Redesigning a minibinder against an ArsR-family regulator

The target was an ArsR-family transcriptional regulator from Nitratireductor: MNEADIFKALADPTRRQMLERLSGGERNATELREGLAMSQPAVSQHIAVLRGAGLIEEEKSGRQMRYRIRADGMAPVVDWLTRYRGFWPERVERLKTLLREMDQ

The starting design was a 75-residue minibinder: MTPLQILVKGLVMSAEIYEVYEENPENEEIRSKALELLVNWGNIVKHYRDGEGSEEELREAYELFKEVYEKLMRR

Structure prediction before any mutation:
């Protein structure tokens, strides 16, 4: 998996919402569907895309699958961004500078 | 927010920033700001994941990242 696969998986607002829900704890497919105006097969397709991008993993728990954030899932994005730039030791100060530049 | 929630929200926002970068091939100012924001955040995340930053430092950096992100999306 590479950073492009991850960004493609997150191009969909529903998948972004589902990933954010999982950051609050493990969920089954029914819990991930709550409040979404979509069918269970559609939810299952979104889950498959997130799994295929390496962002989530599943574990069988009794008669159901539970999903959680995969700890290494964001590494391809981080590795790509840090390889591109090199060292940036004043990261917070750089954000402050960027903010000031955008306010002008 | 827990560190995991911050990291996931930051990743989601990064994907949106990357879309801005990709969608504006002729606007060097926007592309430069988007890329700088992404690289800055990526290095903050790496610092945290390497055990070199605290949770409090991650939260502070996230709030600044979010503020810049919001201004970029408002363009």
């Amino acid at each position: 998996m590479n950073e492009a696969d991850i960004f493609k998986a997150l191009a969909d607002p529903t998948r972004r919402q589902m990933l954010e829900r999982l950051s609050g704890g493990e969920r089954n497919a029914t819990e991930l569907r709550e409040g979404l105006a979509m069918s269970q097969p559609a939810v299952s397709q979104h889950i498959a895309v997130l799994r295929g991008a390496g962002l989530i993993e599943e574990e069988k728990s009794g008669r159901q699958m539970r999903y959680r954030i995969r700890a290494d899932g964001m590494a391809p994005v981080v590795d790509w961004l840090t390889r591109y730039r090199g060292f940036w030791p004043e990261r917070v100060e750089r954000l402050k500078t960027l903010l000031r530049e955008m306010d002008q | 927010m827990t560190p995991l929630q911050i990291l996931v929200k930051g990743l989601v926002m990064s994907a949106e920033i990357y879309e801005v970068y990709e969608e504006n091939p002729e606007n060097e100012e926007i592309r430069s700001k988007a890329l700088e924001l992404l690289v800055n955040w990526g290095n903050i995340v790496k610092h945290y994941r390497d055990g070199e930053g605290s949770e409090e430092e991650l939260r502070e950096a996230y709030e600044l990242f979010k503020e810049v992100y919001e201004k970029l999306m408002r363009r």

The site was a largely helical surface of nonpolar side chains mixed with charged ones. Binder helix 1 lay against target F7, L10, L19, I69 and M74, with salt bridges to target R16 and E20. Helix 2 covered the target from V78 and L81 through W88 and R91 to M102, and helix 3 met target L95, L99, M102 and D103.

All structures and changes in binding were computed, and none was confirmed by measurement. Each variant was built on the best design so far, the incumbent, and compared with it.

Against the starting design, the L4F+V12N+I44L+K71R variant lost on predicted affinity. Binder F4 and R71 kept their predecessors' partners, and L44 added target W88. N12 formed a hydrogen bond to the backbone of target R16 but gave up the valine's contact with target E20. Partly burying a polar amide may have cost more than the bond repaid, though no edit could be singled out.

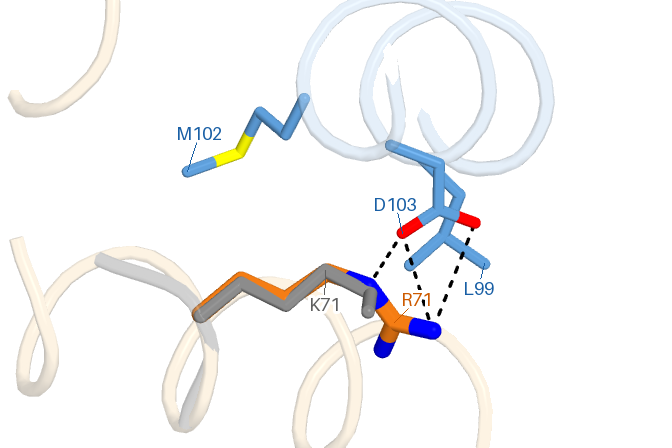
K71R is shown with the old side chain in gray, the new one in orange, and target L99, M102 and D103 in blue. Each close-up shows one of several predicted models, with close polar atoms joined by dashes; some don't hold up in repeat predictions, and the text doesn't count them.

Once E16Q was made, the binder was predicted to bind the target more tightly. The glutamate on helix 1 had formed a salt bridge with target R16, whereas glutamine simply rested against that arginine. The contacts did not explain the gain. One possibility is that a neutral side chain of similar length covered the same surface while shedding its water more cheaply. This variant became the incumbent.

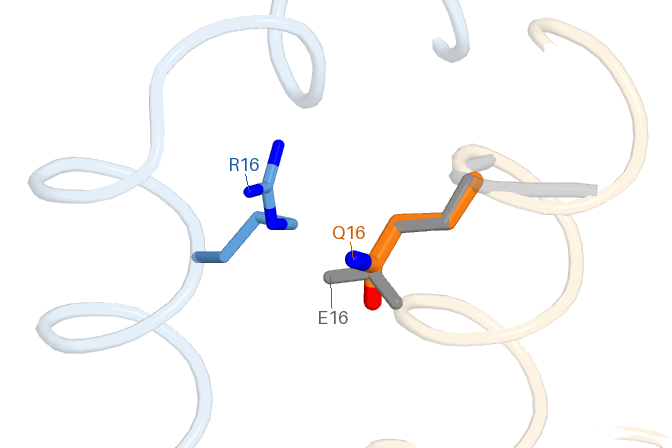
E16Q is shown beside target R16.

In silico, the affinity of L37F+V45Q+E67V+V68M declined relative to the incumbent. Binder F37 added target M102 and M68 added target L95, while V67 stayed against target L99. Q45, however, put a polar group against nonpolar target V78, and binder H47 lost its hydrogen bond to target R91. Either change might have outweighed the extra hydrophobic contact.

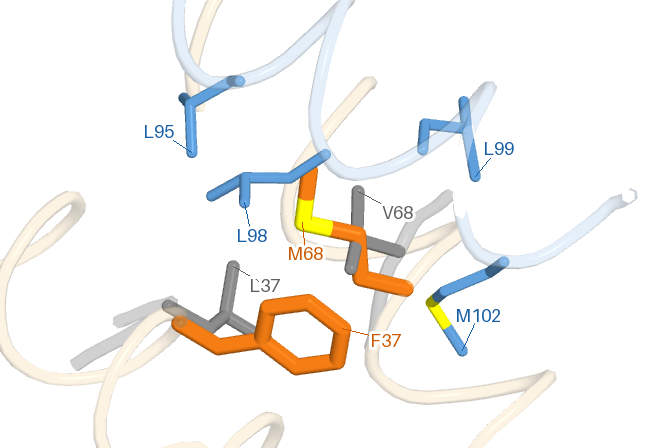
V68M and L37F are shown with target L95, L98, L99 and M102.

K9G+K33M+G42A+E67A yielded a binder expected to grip the target less firmly than the incumbent. Removing the lysines at binder positions 9 and 33 removed salt bridges to target E20 and E101, and glycine also tends to destabilize a helix. Binder A42 settled against target L81 and A67 still met target L99, so the lysine edits were plausible but unproven causes.

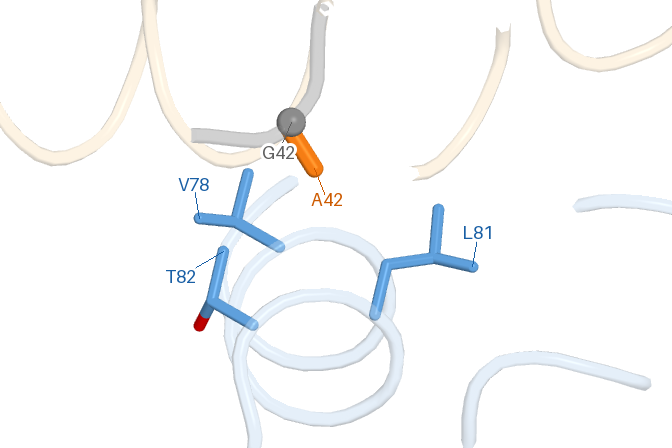
G42A is shown with target V78, L81 and T82.

The prediction for Q5I+Y18H+E36Y+V39F was reduced affinity. On helix 2, F39 reached target L81 and Y84 where valine had only grazed L81, but Y36 could not keep the glutamate's salt bridge to target R94. On helix 1, I5 stayed on target S23, and H18 offered target F7 and W80 a smaller, more polar ring. The lost bridge or the poorer aromatic match may have been responsible.

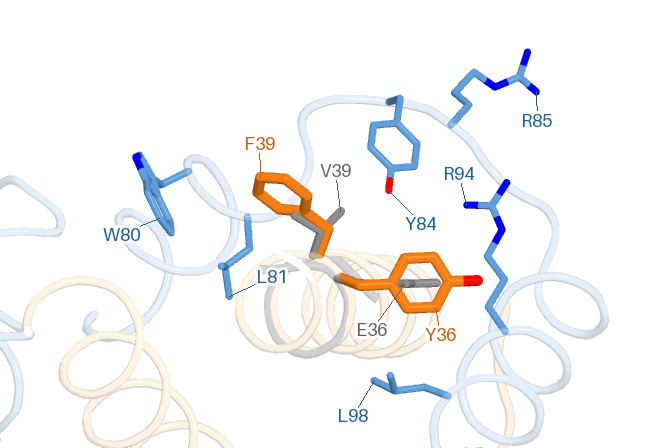
E36Y and V39F are shown with target residues including L81, Y84, R94 and L98.

Once L11M+L38D+K46V+F65L was introduced, the design became a far weaker binder by prediction. The likeliest cause was D38, which set a carboxylate against target L81 where a leucine had been. A charge pays heavily for leaving water when nothing pairs with it. The other edits looked milder: M11 traded target I6 for L55, V46 added target R85, and position 65 remained only marginally in touch with target L95.

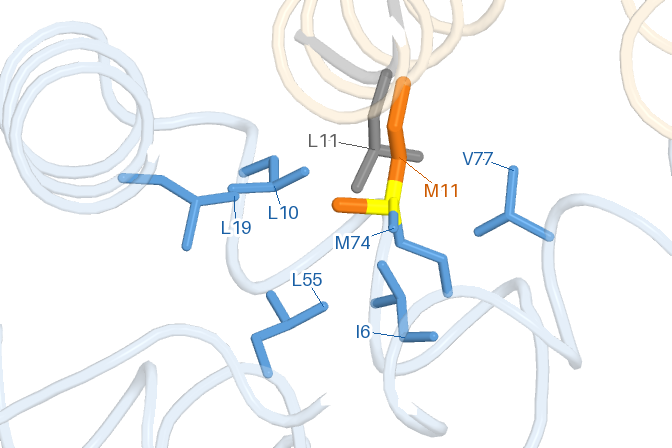
L11M is shown among target I6, L10, L19, L55, M74 and V77.

Against the incumbent, E36A+I44P+E67S+K71R roughly tied on predicted affinity and was not kept. A36 gave up the salt bridge to target R94 but also removed a negative charge near target E101, effects that may have offset each other. P44 shifted from target R91 and L95 to W88, S67 nearly left target L99, and R71 preserved the bridge to target D103. Proline usually disrupts a helix, and the contacts did not show why it was tolerated here.

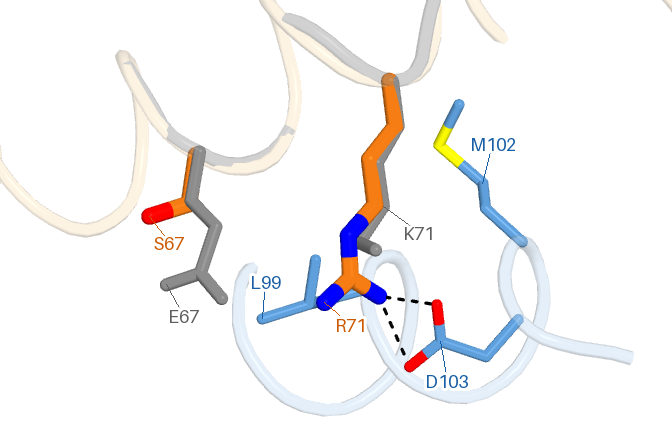
K71R and E67S are shown with target L99, M102 and D103.

With K33W+N40F+G42A+H47E in place, the binder was predicted to bind more tightly. All four edits lay on helix 2. W33 exchanged a salt bridge with target E101 for broader nonpolar contact spanning target L98 and M102. F40 lost the asparagine's hydrogen bond to the backbone of target R91 but covered target R91, V92 and L95. A42 met target L81, which glycine had hardly reached. E47 replaced a hydrogen bond to target R91 with a salt bridge and also touched target F87.

Better hydrophobic coverage and a complementary charge offered a reasonable explanation, but the credit belonged to the set. G42A, for instance, had already appeared in a losing combination. All four edits joined E16Q in the new incumbent.

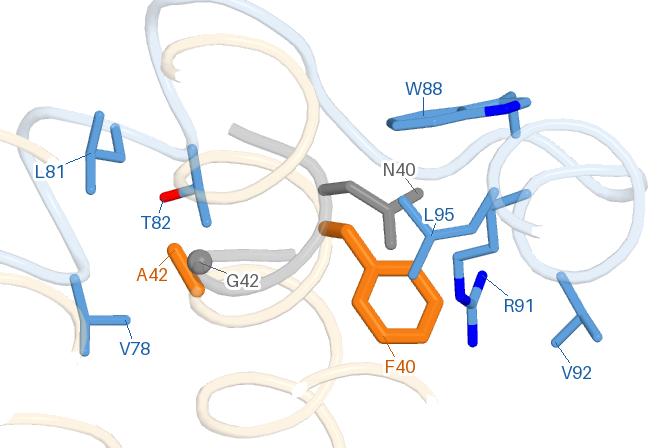
N40F and G42A are shown with target residues including L81, R91, V92 and L95.

The computed affinity of Q5H+L35N+N43H+I44Y fell below the incumbent's. H5 stayed on target S23 and Y44 gained target V92, but N35 traded nonpolar contact with target Y84 for a hydrogen bond to target R85. H43 lost the asparagine's bond to the backbone of that arginine, and the bridge from binder E47 to target R91 disappeared. These losses along helix 2 probably outweighed the gains.

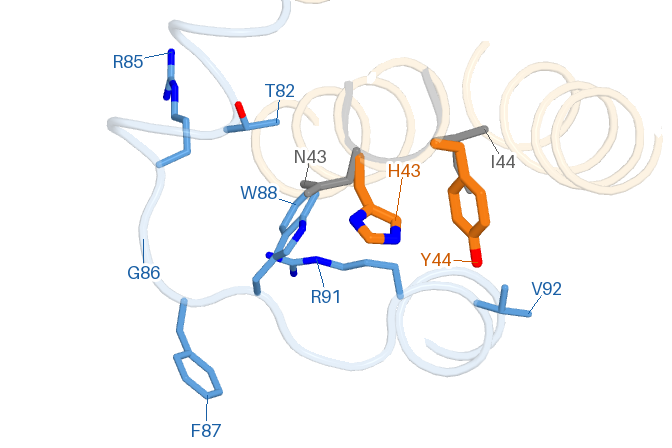
N43H and I44Y are shown with target residues including T82, R85, R91 and V92.

Q16N gave a binder modelled to hold the target less firmly than the incumbent. The shorter amide still touched target R16 and even gained a hydrogen bond to it. Elsewhere, binder E19 lost target A11, and binder L35 and V39 lost target Y84. Reaching the arginine with a shorter side chain may have shifted the fit, suggesting that length mattered here as well as charge.

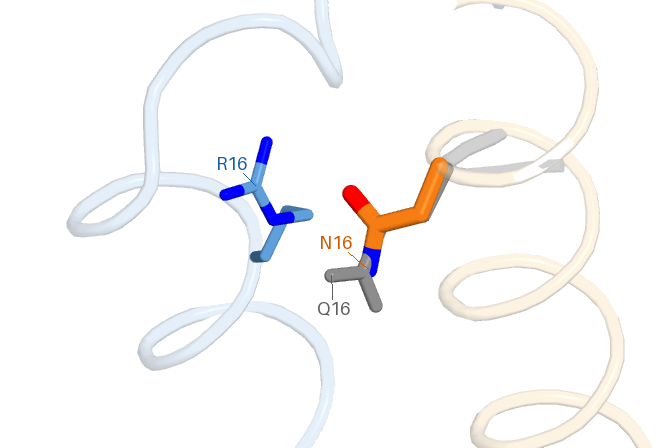
Q16N is shown beside target R16.

V12T was predicted to be about neutral for affinity. Threonine, close to valine in shape, kept the contact with target R16 and added a hydrogen bond to target E20, while binder V39 lost target Y84. The new bond may merely have replaced bonds to water. The incumbent retained its valine.

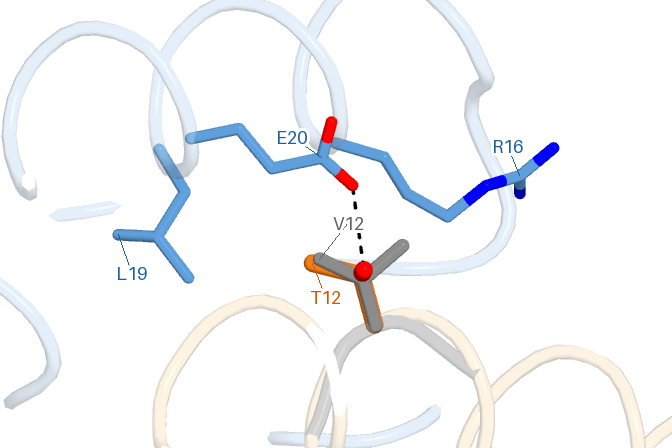
V12T is shown with target R16, L19 and E20.

Once V8H+L38D+V39I+V68F was introduced, predicted binding became far weaker. The complex could not be modelled reliably, so the new contacts were unknown. In the incumbent, V8 sat among target L19, E20, S23 and I69, V39 met target Y84, R85 and W88, and V68 nestled among target L95, L98, L99 and M102. Larger residues may have crowded these sites. L38D had now featured in two large losses, strengthening the suspicion against it without isolating it.

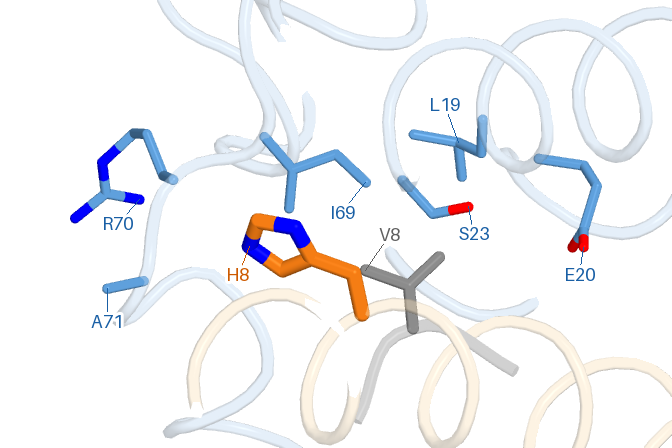
V8H is shown with target residues including L19, E20, S23 and I69.

The A15I+Y18W+A42N+L64V variant lost to the incumbent on computed affinity. I15 and W18 added bulk around target F7 without finding new partners, while V64 kept target L95 but no longer reached V92 or K96. N42 made hydrogen bonds to target T82 and the backbone of V78, yet its binder neighbours L38 and V45 lost target L81 and V78. The larger residue at 42 may have propped the helices apart.

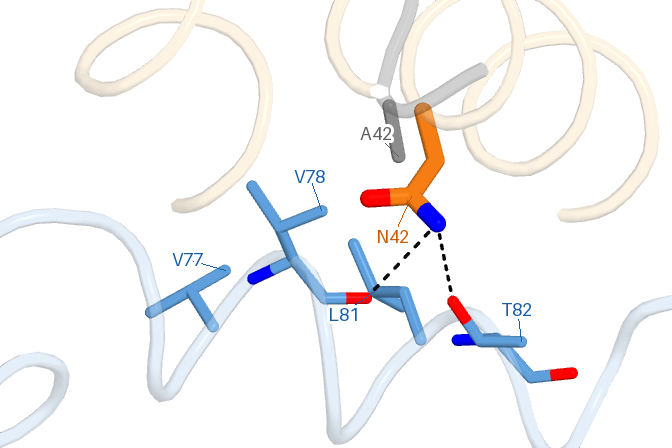
A42N is shown with target V77, V78, L81 and T82.

With S14M, the binder was expected to bind much as before. Serine on helix 1 had only brushed target F7, whereas methionine reached target V77. Binder L11 lost that same valine, however, and binder L35 and V39 lost target Y84. Contact seemed to have been redistributed rather than added, and the edit was dropped.

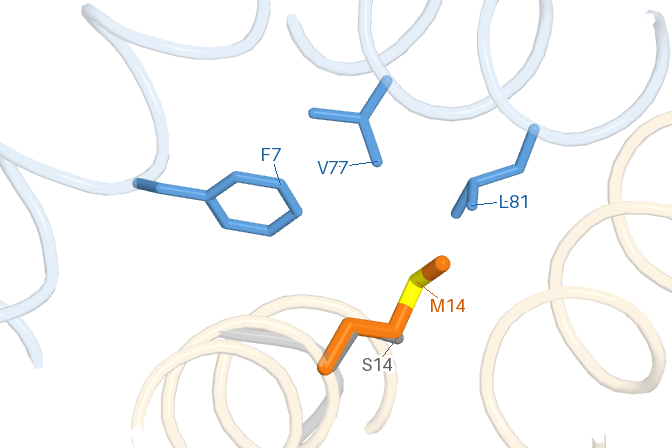
S14M is shown with target F7, V77 and L81.

In silico, the affinity of N43Y was on par with the incumbent's. Tyrosine kept the hydrogen bond to the backbone of target R85, added one to the backbone of T82, and lay against both residues and target W88. Why this richer set of contacts brought no clear gain was not apparent. Binder N43 stayed.

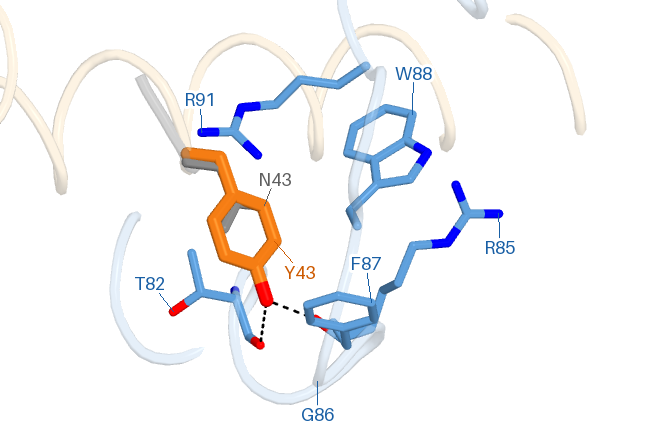
N43Y is shown with target residues including T82, R85 and W88.

R75Q yielded a binder predicted to grip about as firmly as the incumbent. The arginine had rested on target M102 and hydrogen-bonded to its backbone, while glutamine scarcely reached it. As the binder's last residue, in a loop, it was probably too mobile to contribute much. The edit was not adopted.

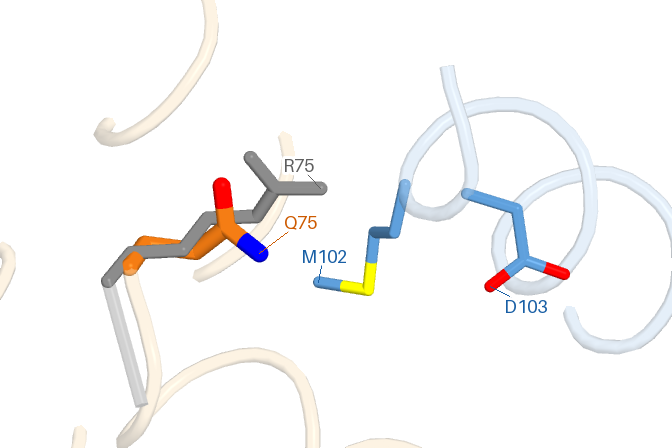
R75Q is shown with target M102 and D103.

L35M was computed to be roughly affinity-neutral. Methionine lay against target Y84 just as leucine had, suggesting that either nonpolar side chain could serve at this helix 2 position. The incumbent was unchanged.

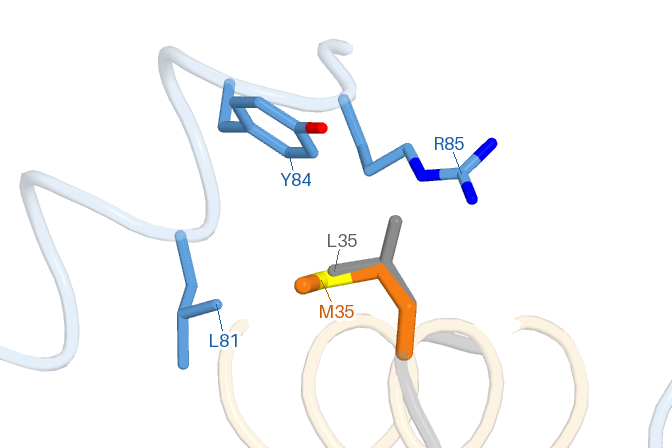
L35M is shown with target L81, Y84 and R85.

Once L7V+Q16Y+A42K+K46T was introduced, the design was predicted to be a far weaker binder. V7 still met target M74, and Y16 hydrogen-bonded to target R16. K42, though, placed a long, charged side chain against nonpolar target V78 and L81, T46 lost target T82, and binder R49 lost its salt bridge to target D79. The lysine seemed the worst mismatch, although it was never tested alone.

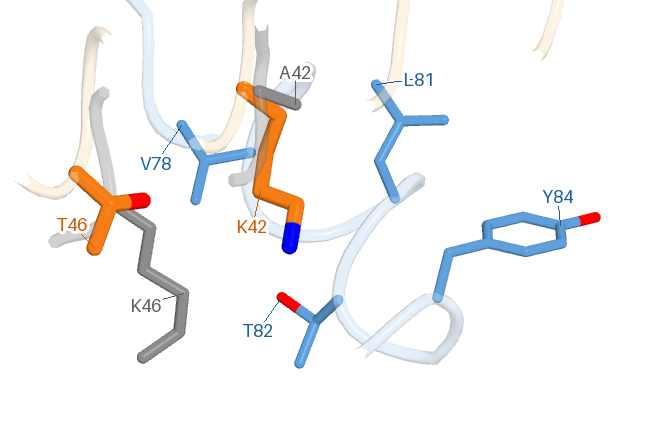
A42K and K46T are shown with target V78, L81, T82 and Y84.

The best design overall carried E16Q+K33W+N40F+G42A+H47E. It was predicted to bind better than the starting design, and its interface was modelled with confidence.

Its sequence was: MTPLQILVKGLVMSAQIYEVYEENPENEEIRSWALELLVFWANIVKEYRDGEGSEEELREAYELFKEVYEKLMRR

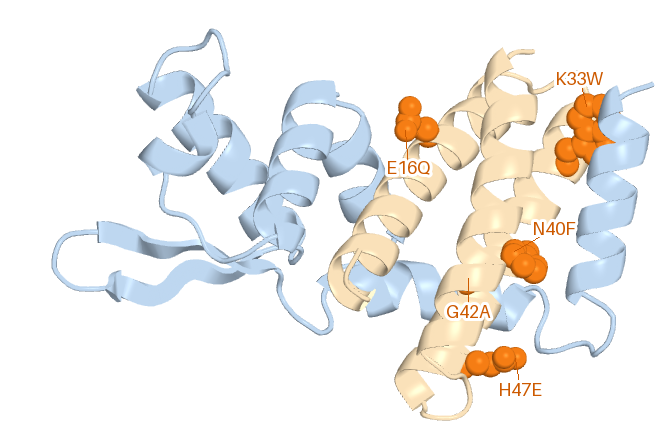
The final complex is shown with the target in pale blue, the binder in pale orange, and the side chains that differ from the start as orange spheres.

Against this target, the predictions favored a broad nonpolar face across all three binder helices. On helix 1, V8, L11, A15 and Y18 covered the patch around target F7, L10, L19 and M74. On helix 2, L38, a small A42 and V45 met target V78 and L81. Aromatic W33 and F40, with L64 and V68 on helix 3, covered the target from V92 to M102. Around that face, the favored design paired binder K9, E36, E47, R49 and K71 with target E20, R94, R91, D79 and D103, respectively. The clearest single preference was at binder position 16, where glutamine did better than either glutamate or asparagine. Binder positions 12, 14, 35, 43 and 75 each accepted an alternative without clear gain or loss.

The predictions argued most strongly against charge at binder positions 38 and 42, facing target L81. Every large loss included such an edit, although always alongside others. They also gave no reason to pursue hydrogen bonds for their own sake, since variants that gained them while giving up nonpolar contact did no better and often did worse.